Point mutations in a minibinder against an ascorbate-specific PTS EIIA component

The target was the EIIA component of an ascorbate-specific phosphotransferase system (PTS) from Entomoplasmatales, or possibly one domain of it. The site comprised a largely nonpolar helical surface and the loops beside it.

Target sequence: MQIFKEELIQFNKKATDWKNAIKIASKPLLKNGYINENFVPNLISETKRLGPYYILAPNLALGHISPDGSCLKEGLSLLFLEQVVPFKNDGTGDVKFLFILSTTDQDSHLNLLKELALAFGNSDFYKEFYNVKNYADIKKLVEKHLKVKK

Starting sequence of the 75-residue binder: MLRELELIFKLIEIVLRRIPEDESRDLRRELRRMRREARRHADDPEVLRRLQARADDLFDEVAEAYEEYERRARQ

The predicted pose of the binder on its target:
């Protein structure tokens, strides 16, 4: 699945706060040329202005911004946080699985979003995602829950 | 069940934001209707199952609308 590219996934990371979590989660996208240096400050600014609207479900977030030139190609990174990180002060915004989405004006991003919906719309996959420790575990979960048997 | 459905609704909304409102008005109305129905029947698994199936269909409809919009914008 395109949402689980090994070079864009980080495991067992600690973040000091939500801003630091965004920085850490975005590093593989920056390193691999998906975003430029403006992306992280812009996402942090948008989160301060609008709140963390991109929390999709308990512990699951999809950080993204409107196209602003900082996204150079379509991609999705994933950060597994060792401890949950609060994105809100009221306990309703804890994040353990932080996806960061890079999109351009020219891409559809529909394949990545459909893959997210397929994976996390499956409640067994969602529950078992909490036990993932490495990329091999992700491959097993995808094979177990998301592949159609022939 | 309500949580997985709300996740799908949020993903649909992400795609809809890329389409001009005047070209997605019916789709936006349908999403709002489905979100209201899901919250109204949060304790009814049969209603939520029907809504999940409809939400999958709506995702495909929104995807097709976006692809058509982008194709026209490029021509």
């Amino acid at each position: 699945m395109q949402i689980f590219k090994e070079e864009l996934i980080q495991f067992n990371k600690k973040a000091t706060d939500w801003k630091n979590a965004i920085k850490i989660a975005s590093k593989p996208l920056l390193k691999n040329g998906y975003i430029n240096e403006n992306f992280v400050p812009n996402l942090i600014s948008e989160t301060k202005r609008l709140g963390p609207y991109y929390i999709l479900a308990p512990n699951l977030a999809l950080g993204h911004i409107s196209p602003d030139g900082s996204c150079l190609k379509e991609g999705l990174s994933l950060l597994f946080l060792e401890q949950v990180v609060p994105f809100k002060n009221d306990g309703t915004g804890d994040v353990k699985f932080l996806f960061i989405l890079s999109t351009t004006d020219q891409d559809s991003h529909l394949n990545l979003l459909k893959e997210l919906a397929l994976a996390f719309g499956n409640s067994d996959f969602y529950k078992e995602f909490y036990n993932v420790k490495n990329y091999a575990d992700i491959k097993k979960l995808v094979e177990k829950h998301l592949k159609v048997k022939k | 069940m309500l949580r997985e459905l709300e996740l799908i609704f949020k993903l649909i909304e992400i795609v809809l934001r890329r389409i001009p409102e005047d070209e997605s008005r019916d789709l936006r109305r349908e999403l709002r209707r489905m979100r209201r129905e899901a919250r109204r029947h949060a304790d009814d698994p049969e209603v939520l199952r029907r809504l999940q199936a409809r939400a999958d269909d709506l995702f495909d409809e929104v995807a097709e609308a976006y692809e058509e919009y982008e194709r026209r914008a490029r021509q």

The binder faced the site with its first and third helices. Helix 1 ran past target Leu56, Pro58, His64 and Leu116, while helix 3 lay against target Leu110, Leu113 and Lys114. Each mutant was made from the best design so far, the current lead, and compared with it. All structures and outcomes were computed, and none was tested experimentally.

Predicted binding to the target was reduced after Leu7Asp. Leu7, in helix 1, had only grazed target Leu56, Ala57, Leu60, Ala117 and Phe120, but with aspartate the binder could not be placed reliably. A carboxylate was probably costly to bury among these nonpolar groups. The starting design remained the lead.

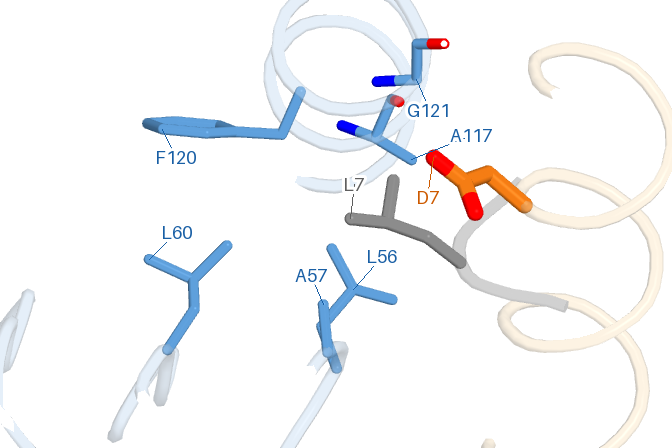
Leu7Asp, with the old side chain in gray, the new one in orange, and target residues including Leu56, Ala117 and Phe120 in blue. Throughout, dashed lines are the polar contacts of just the one model drawn; some don't hold up in repeat predictions, and the text doesn't count them.

With the current lead as the baseline, Asp56Phe greatly raised predicted affinity. Asp56, in helix 3, had made no lasting contact, whereas phenylalanine rested on target Ala117 and Leu118. Binder Ile8 also gained contact with target Ala117, and binder Gln52 formed a hydrogen bond to the backbone of target Gly121. The ring appeared to cover a nonpolar patch that aspartate could not use. This mutant became the lead.

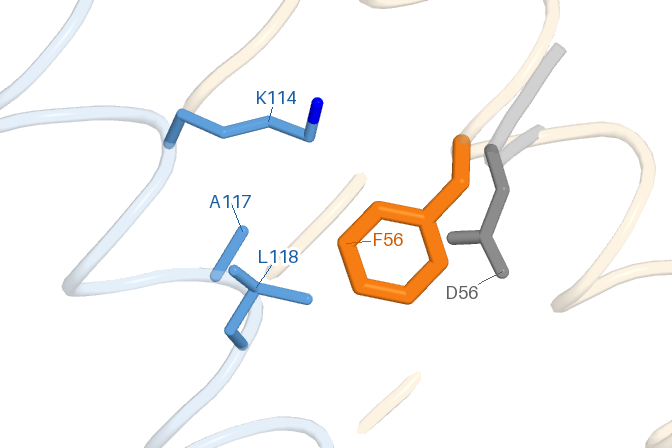
Asp56Phe beside target Lys114, Ala117 and Leu118.

Swapping in Tyr66Asn gave a binder predicted to be much weaker. The helix 3 tyrosine had lain against target His109 and Leu110, while asparagine only brushed Leu110. The short, polar amide presumably could not replace the broad face of the ring.

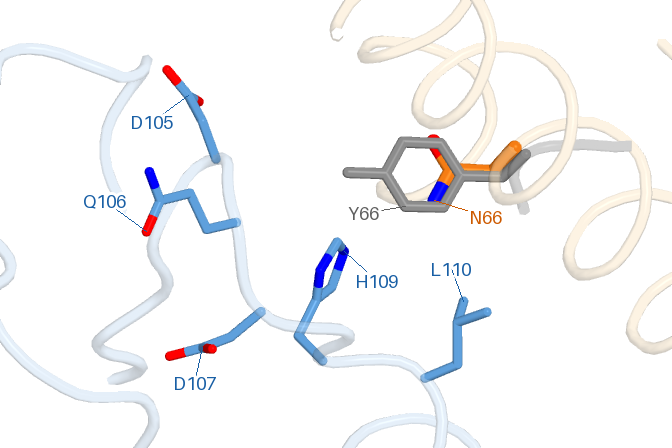
Tyr66Asn with target Gln106, Asp107, His109 and Leu110.

The Leu11Met mutant was predicted to bind far more weakly than the current lead. Leu11, in helix 1, had contacted target Leu56, Leu116 and Ala117. Methionine kept the first two and reached target Leu62 and Leu113, but both it and binder Ile8 lost Ala117. Branched leucine may have fitted this hydrophobic surface better than a longer, more flexible chain.

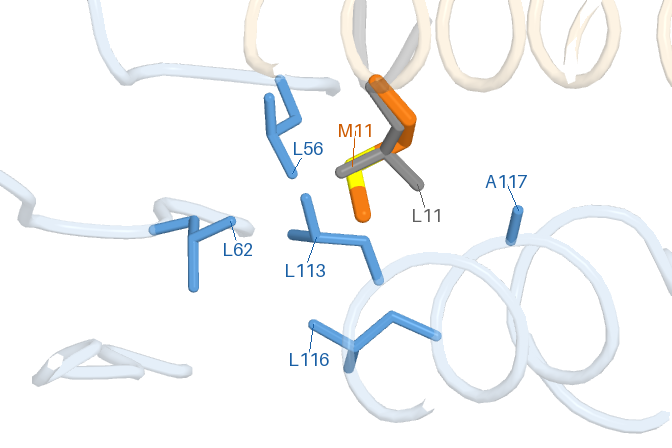
Leu11Met among target Leu56, Leu62, Leu113, Leu116 and Ala117.

Asp60Tyr was predicted to weaken binding sharply. Asp60, in helix 3, had formed a salt bridge with target Lys114, whereas tyrosine merely leaned on that lysine. Binder Ile8 lost contact with target Ala117, and binder Arg18 lost its hydrogen bond to the backbone of target Thr104. Aromatic packing seemed a poor substitute for the charge pair.

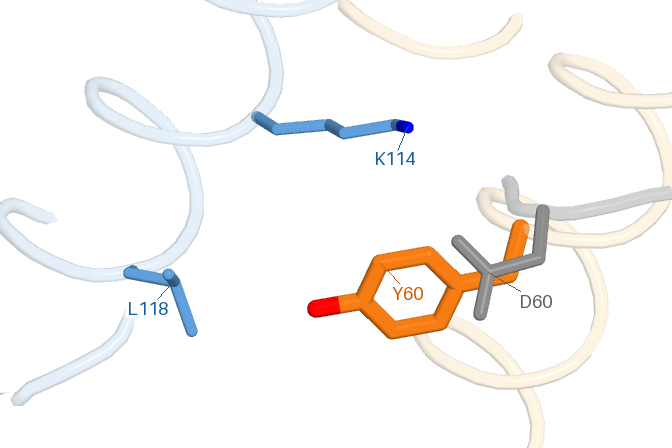
Asp60Tyr with target Lys114 and Leu118.

Modelled binding fell after Phe59Tyr. Phe59, in helix 3, had covered target Leu113, Lys114 and Ala117. Tyrosine retained the first two and hydrogen-bonded to the target backbone at Leu110 and Lys114, but left Ala117. Binder Ile8 and Leu11 also lost target Ala117 and Leu56, respectively. Accommodating the hydroxyl may have cost more in packing than its hydrogen bonds returned.

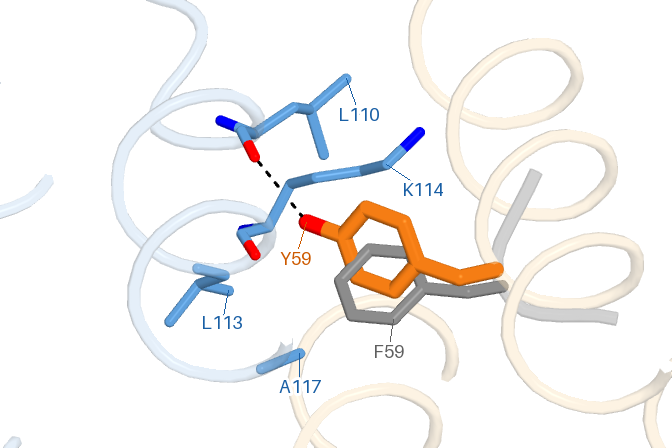
Phe59Tyr beside target Leu110, Leu113, Lys114 and Ala117.

Relative to the current lead, which now carried Phe56, Leu7Asp greatly lowered predicted affinity. Leucine had sat against target Leu56 and Phe120 in this background, and aspartate again left the binder's placement uncertain. The added packing on helix 3 apparently could not offset a charge here.

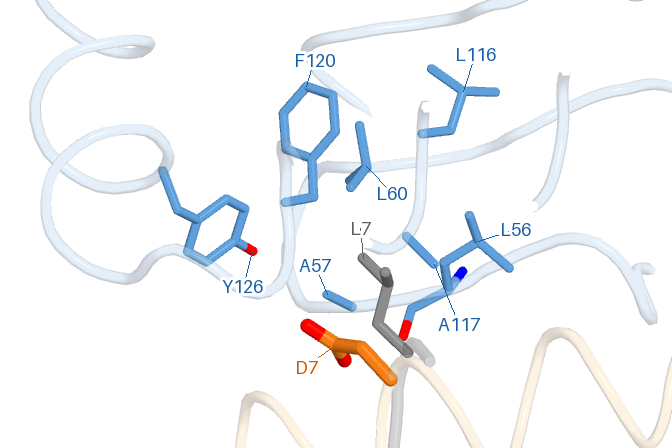
Leu7Asp with target Leu56, Ala57, Leu116, Phe120 and Tyr126.

With Glu4Ala swapped in, the binder was predicted to be weaker. Glu4, near the start of helix 1, had touched target Gly121 and Ser123 and hydrogen-bonded to the serine. Alanine kept only Gly121, while binder Leu11 lost target Leu56 and binder Phe59 lost target Ala117. The reach and polar tip of glutamate probably helped to seat this end of the helix.

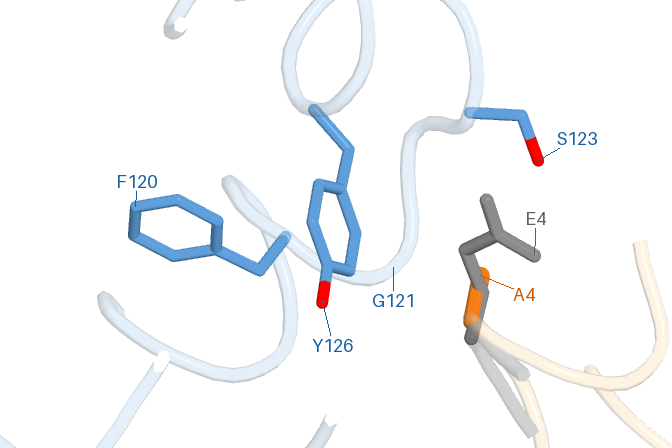
Glu4Ala near target Phe120, Gly121, Ser123 and Tyr126.

The Leu11Gln mutant was computed to bind much more weakly than the current lead. Leucine had nestled among target Leu56, Leu116 and Ala117, and with glutamine no dependable arrangement of the complex emerged. An amide probably found few hydrogen-bonding partners there. Together with the methionine result, this suggested that both shape and nonpolar character mattered.

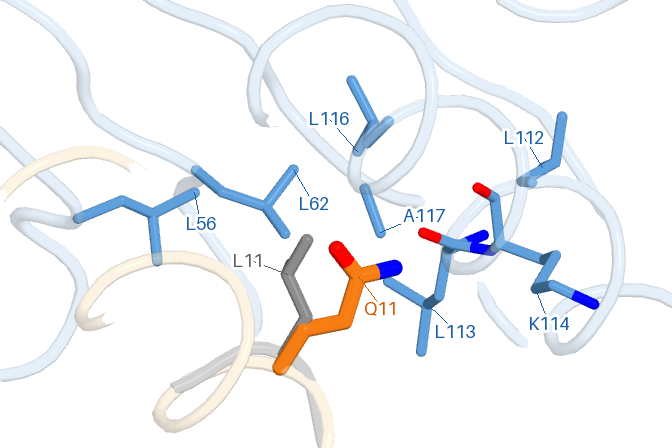
Leu11Gln, laid onto the earlier design's pose, with target Leu56, Leu62, Leu113, Leu116 and Ala117.

Glu67Trp was predicted to weaken binding. Glu67, in helix 3, had contacted target Asp107 and Leu110, although this brought two negative charges together. Tryptophan removed that pairing but made no persistent contact, and binder Arg18 lost its hydrogen bond to target Thr104. Any relief from repulsion was apparently outweighed by lost packing.

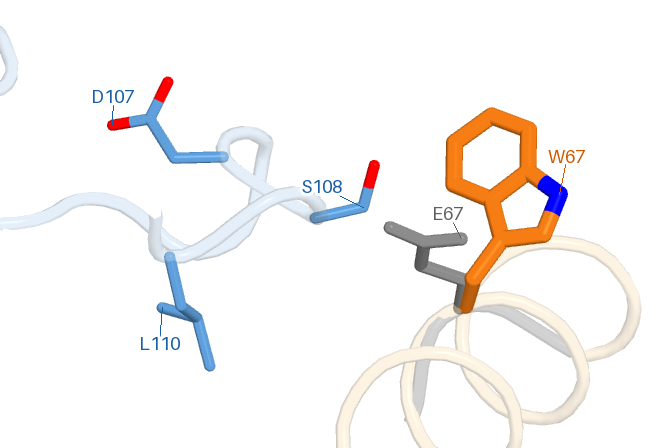
Glu67Trp with target Asp107, Ser108 and Leu110.

Predicted binding was essentially unchanged after Ile14Thr. Both side chains reached from helix 1 to target His64 and Leu113. Binder Leu7 gained contact with target Ala57, while the bond from binder Arg18 to target Thr104 disappeared. Threonine, also beta-branched, seemed to preserve enough packing beside the histidine, but the lead kept isoleucine.

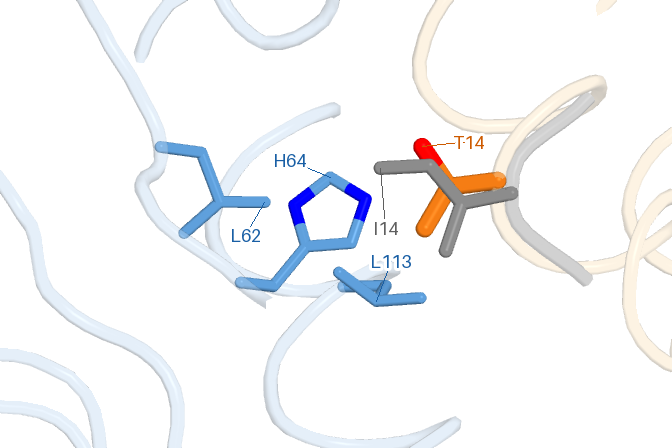
Ile14Thr beside target Leu62, His64 and Leu113.

Arg3Lys kept predicted affinity about level with the current lead and was not adopted. At the start of helix 1, either residue lay against target Pro58 and Tyr126, which suggested that the guanidinium group of arginine offered nothing special.

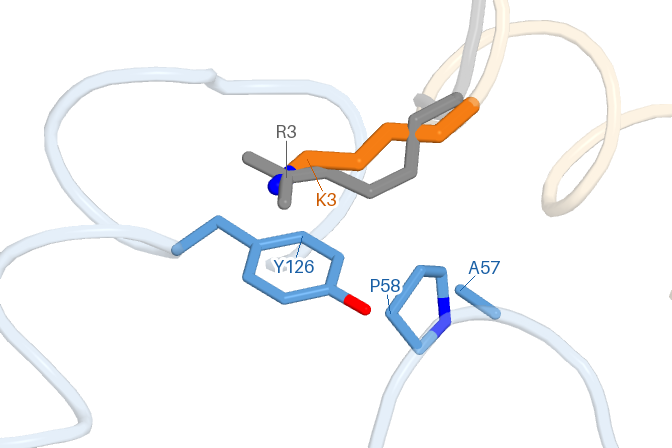
Arg3Lys with target Ala57, Pro58 and Tyr126.

Swapping in Leu7Ala gave a binder predicted to be stronger. Leucine had contacted target Leu56 and Phe120, and alanine kept only Leu56. Binder Glu4, however, now reached target Phe120 and Tyr126, although binder Phe59 lost target Ala117. A smaller residue may have let helix 1 settle more favorably without the charge that aspartate had brought. The mutation joined Asp56Phe in the lead.

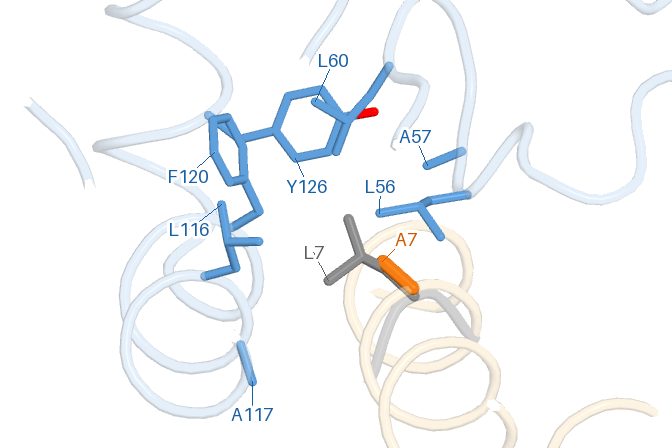
Leu7Ala among target Leu56, Ala57, Ala117, Phe120 and Tyr126.

The Glu67Lys mutant was predicted to bind more strongly than the current lead. Glutamate had touched only target Leu110 in this background, whereas lysine also contacted target Asp107. Binder Ala63 gained target Leu110, and binder Tyr66 hydrogen-bonded to the backbone of target Gln106, though binder Glu70 came near the similarly charged target Asp105. A flexible, positive chain probably suited this acidic loop better than glutamate or tryptophan. The mutation was carried forward.

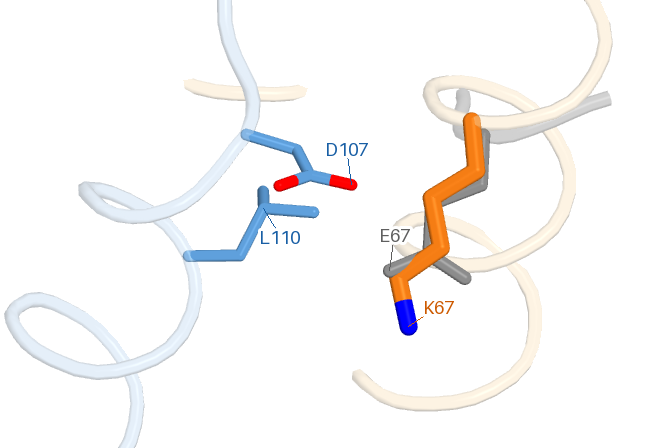
Glu67Lys beside target Asp107 and Leu110.

Retested on this lead, Arg3Lys was predicted to leave binding about the same. Lysine again reproduced the contacts of arginine with target Pro58 and Tyr126, and arginine was retained.

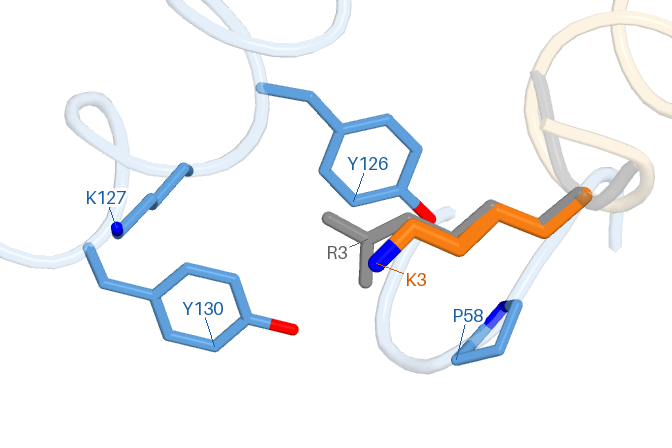
Arg3Lys with target Pro58, Tyr126, Lys127 and Tyr130.

Modelled binding was about the same after Arg18Gly. Arg18, in helix 1, had hydrogen-bonded to target Thr103 and the backbone of Thr104. Glycine made no regular contact, and binder Ala63 lost target Leu110. The contacts did not explain the neutral outcome, although such bonds can be worth little when water competes for them. The lead was unchanged.

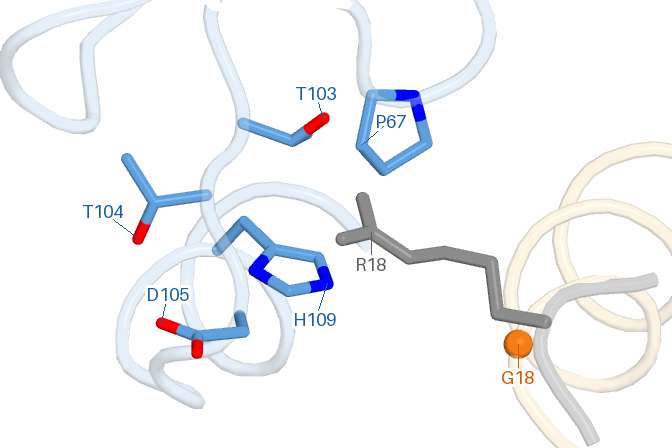
Arg18Gly near target Thr103, Thr104, Asp105 and His109.

Against the current lead, Lys10Gly held predicted affinity near baseline and was not kept. The helix 1 lysine had hydrogen-bonded to the backbone of target Ile55 and rested on target Leu56, which glycine scarcely reached. Binder Ala7 also lost Leu56, but binder Ile14 and Arg17 gained target Leu62 and Tyr53, respectively, perhaps in compensation.

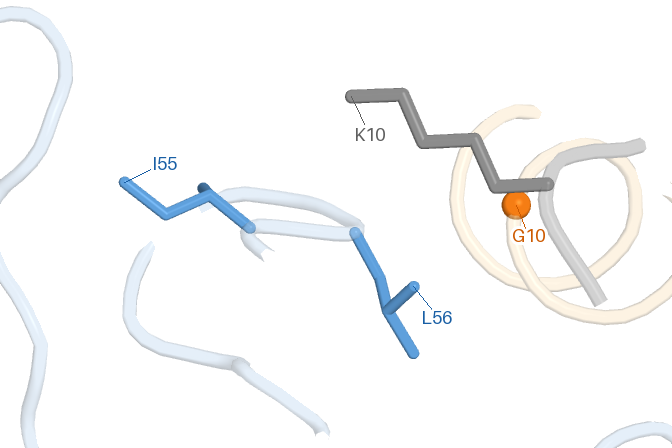
Lys10Gly with target Ile55 and Leu56.

The best design overall was Leu7Ala+Asp56Phe+Glu67Lys. It was predicted to bind far more strongly than the starting design, and its interface was modelled with confidence.

Final sequence: MLRELEAIFKLIEIVLRRIPEDESRDLRRELRRMRREARRHADDPEVLRRLQARAFDLFDEVAEAYKEYERRARQ

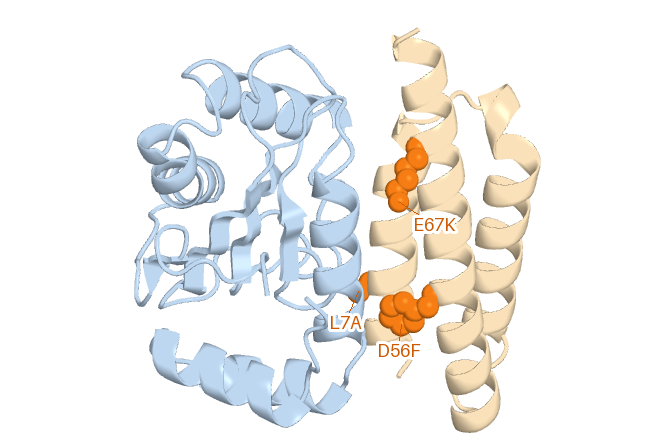
The final complex, with the target in pale blue, the binder in pale orange and the side chains of Leu7Ala+Asp56Phe+Glu67Lys as orange spheres.

The predictions favored a closely fitted nonpolar center. On the binder, this meant phenylalanine at position 56 over target Ala117 and Leu118, which gave the largest gain, together with leucine at 11, phenylalanine at 59, tyrosine at 66 and a small, uncharged alanine at 7. Around that center, they favored binder Asp60 paired with target Lys114, binder Glu4 bonded to target Ser123, and binder Lys67 beside target Asp107. Binder positions 3, 10, 14 and 18 tolerated the individual replacements tried, without benefit. The changes to avoid were aspartate at 7, methionine or glutamine at 11, an added hydroxyl at 59, shortened side chains at 4 or 66, and bulky aromatics at 60 or 67.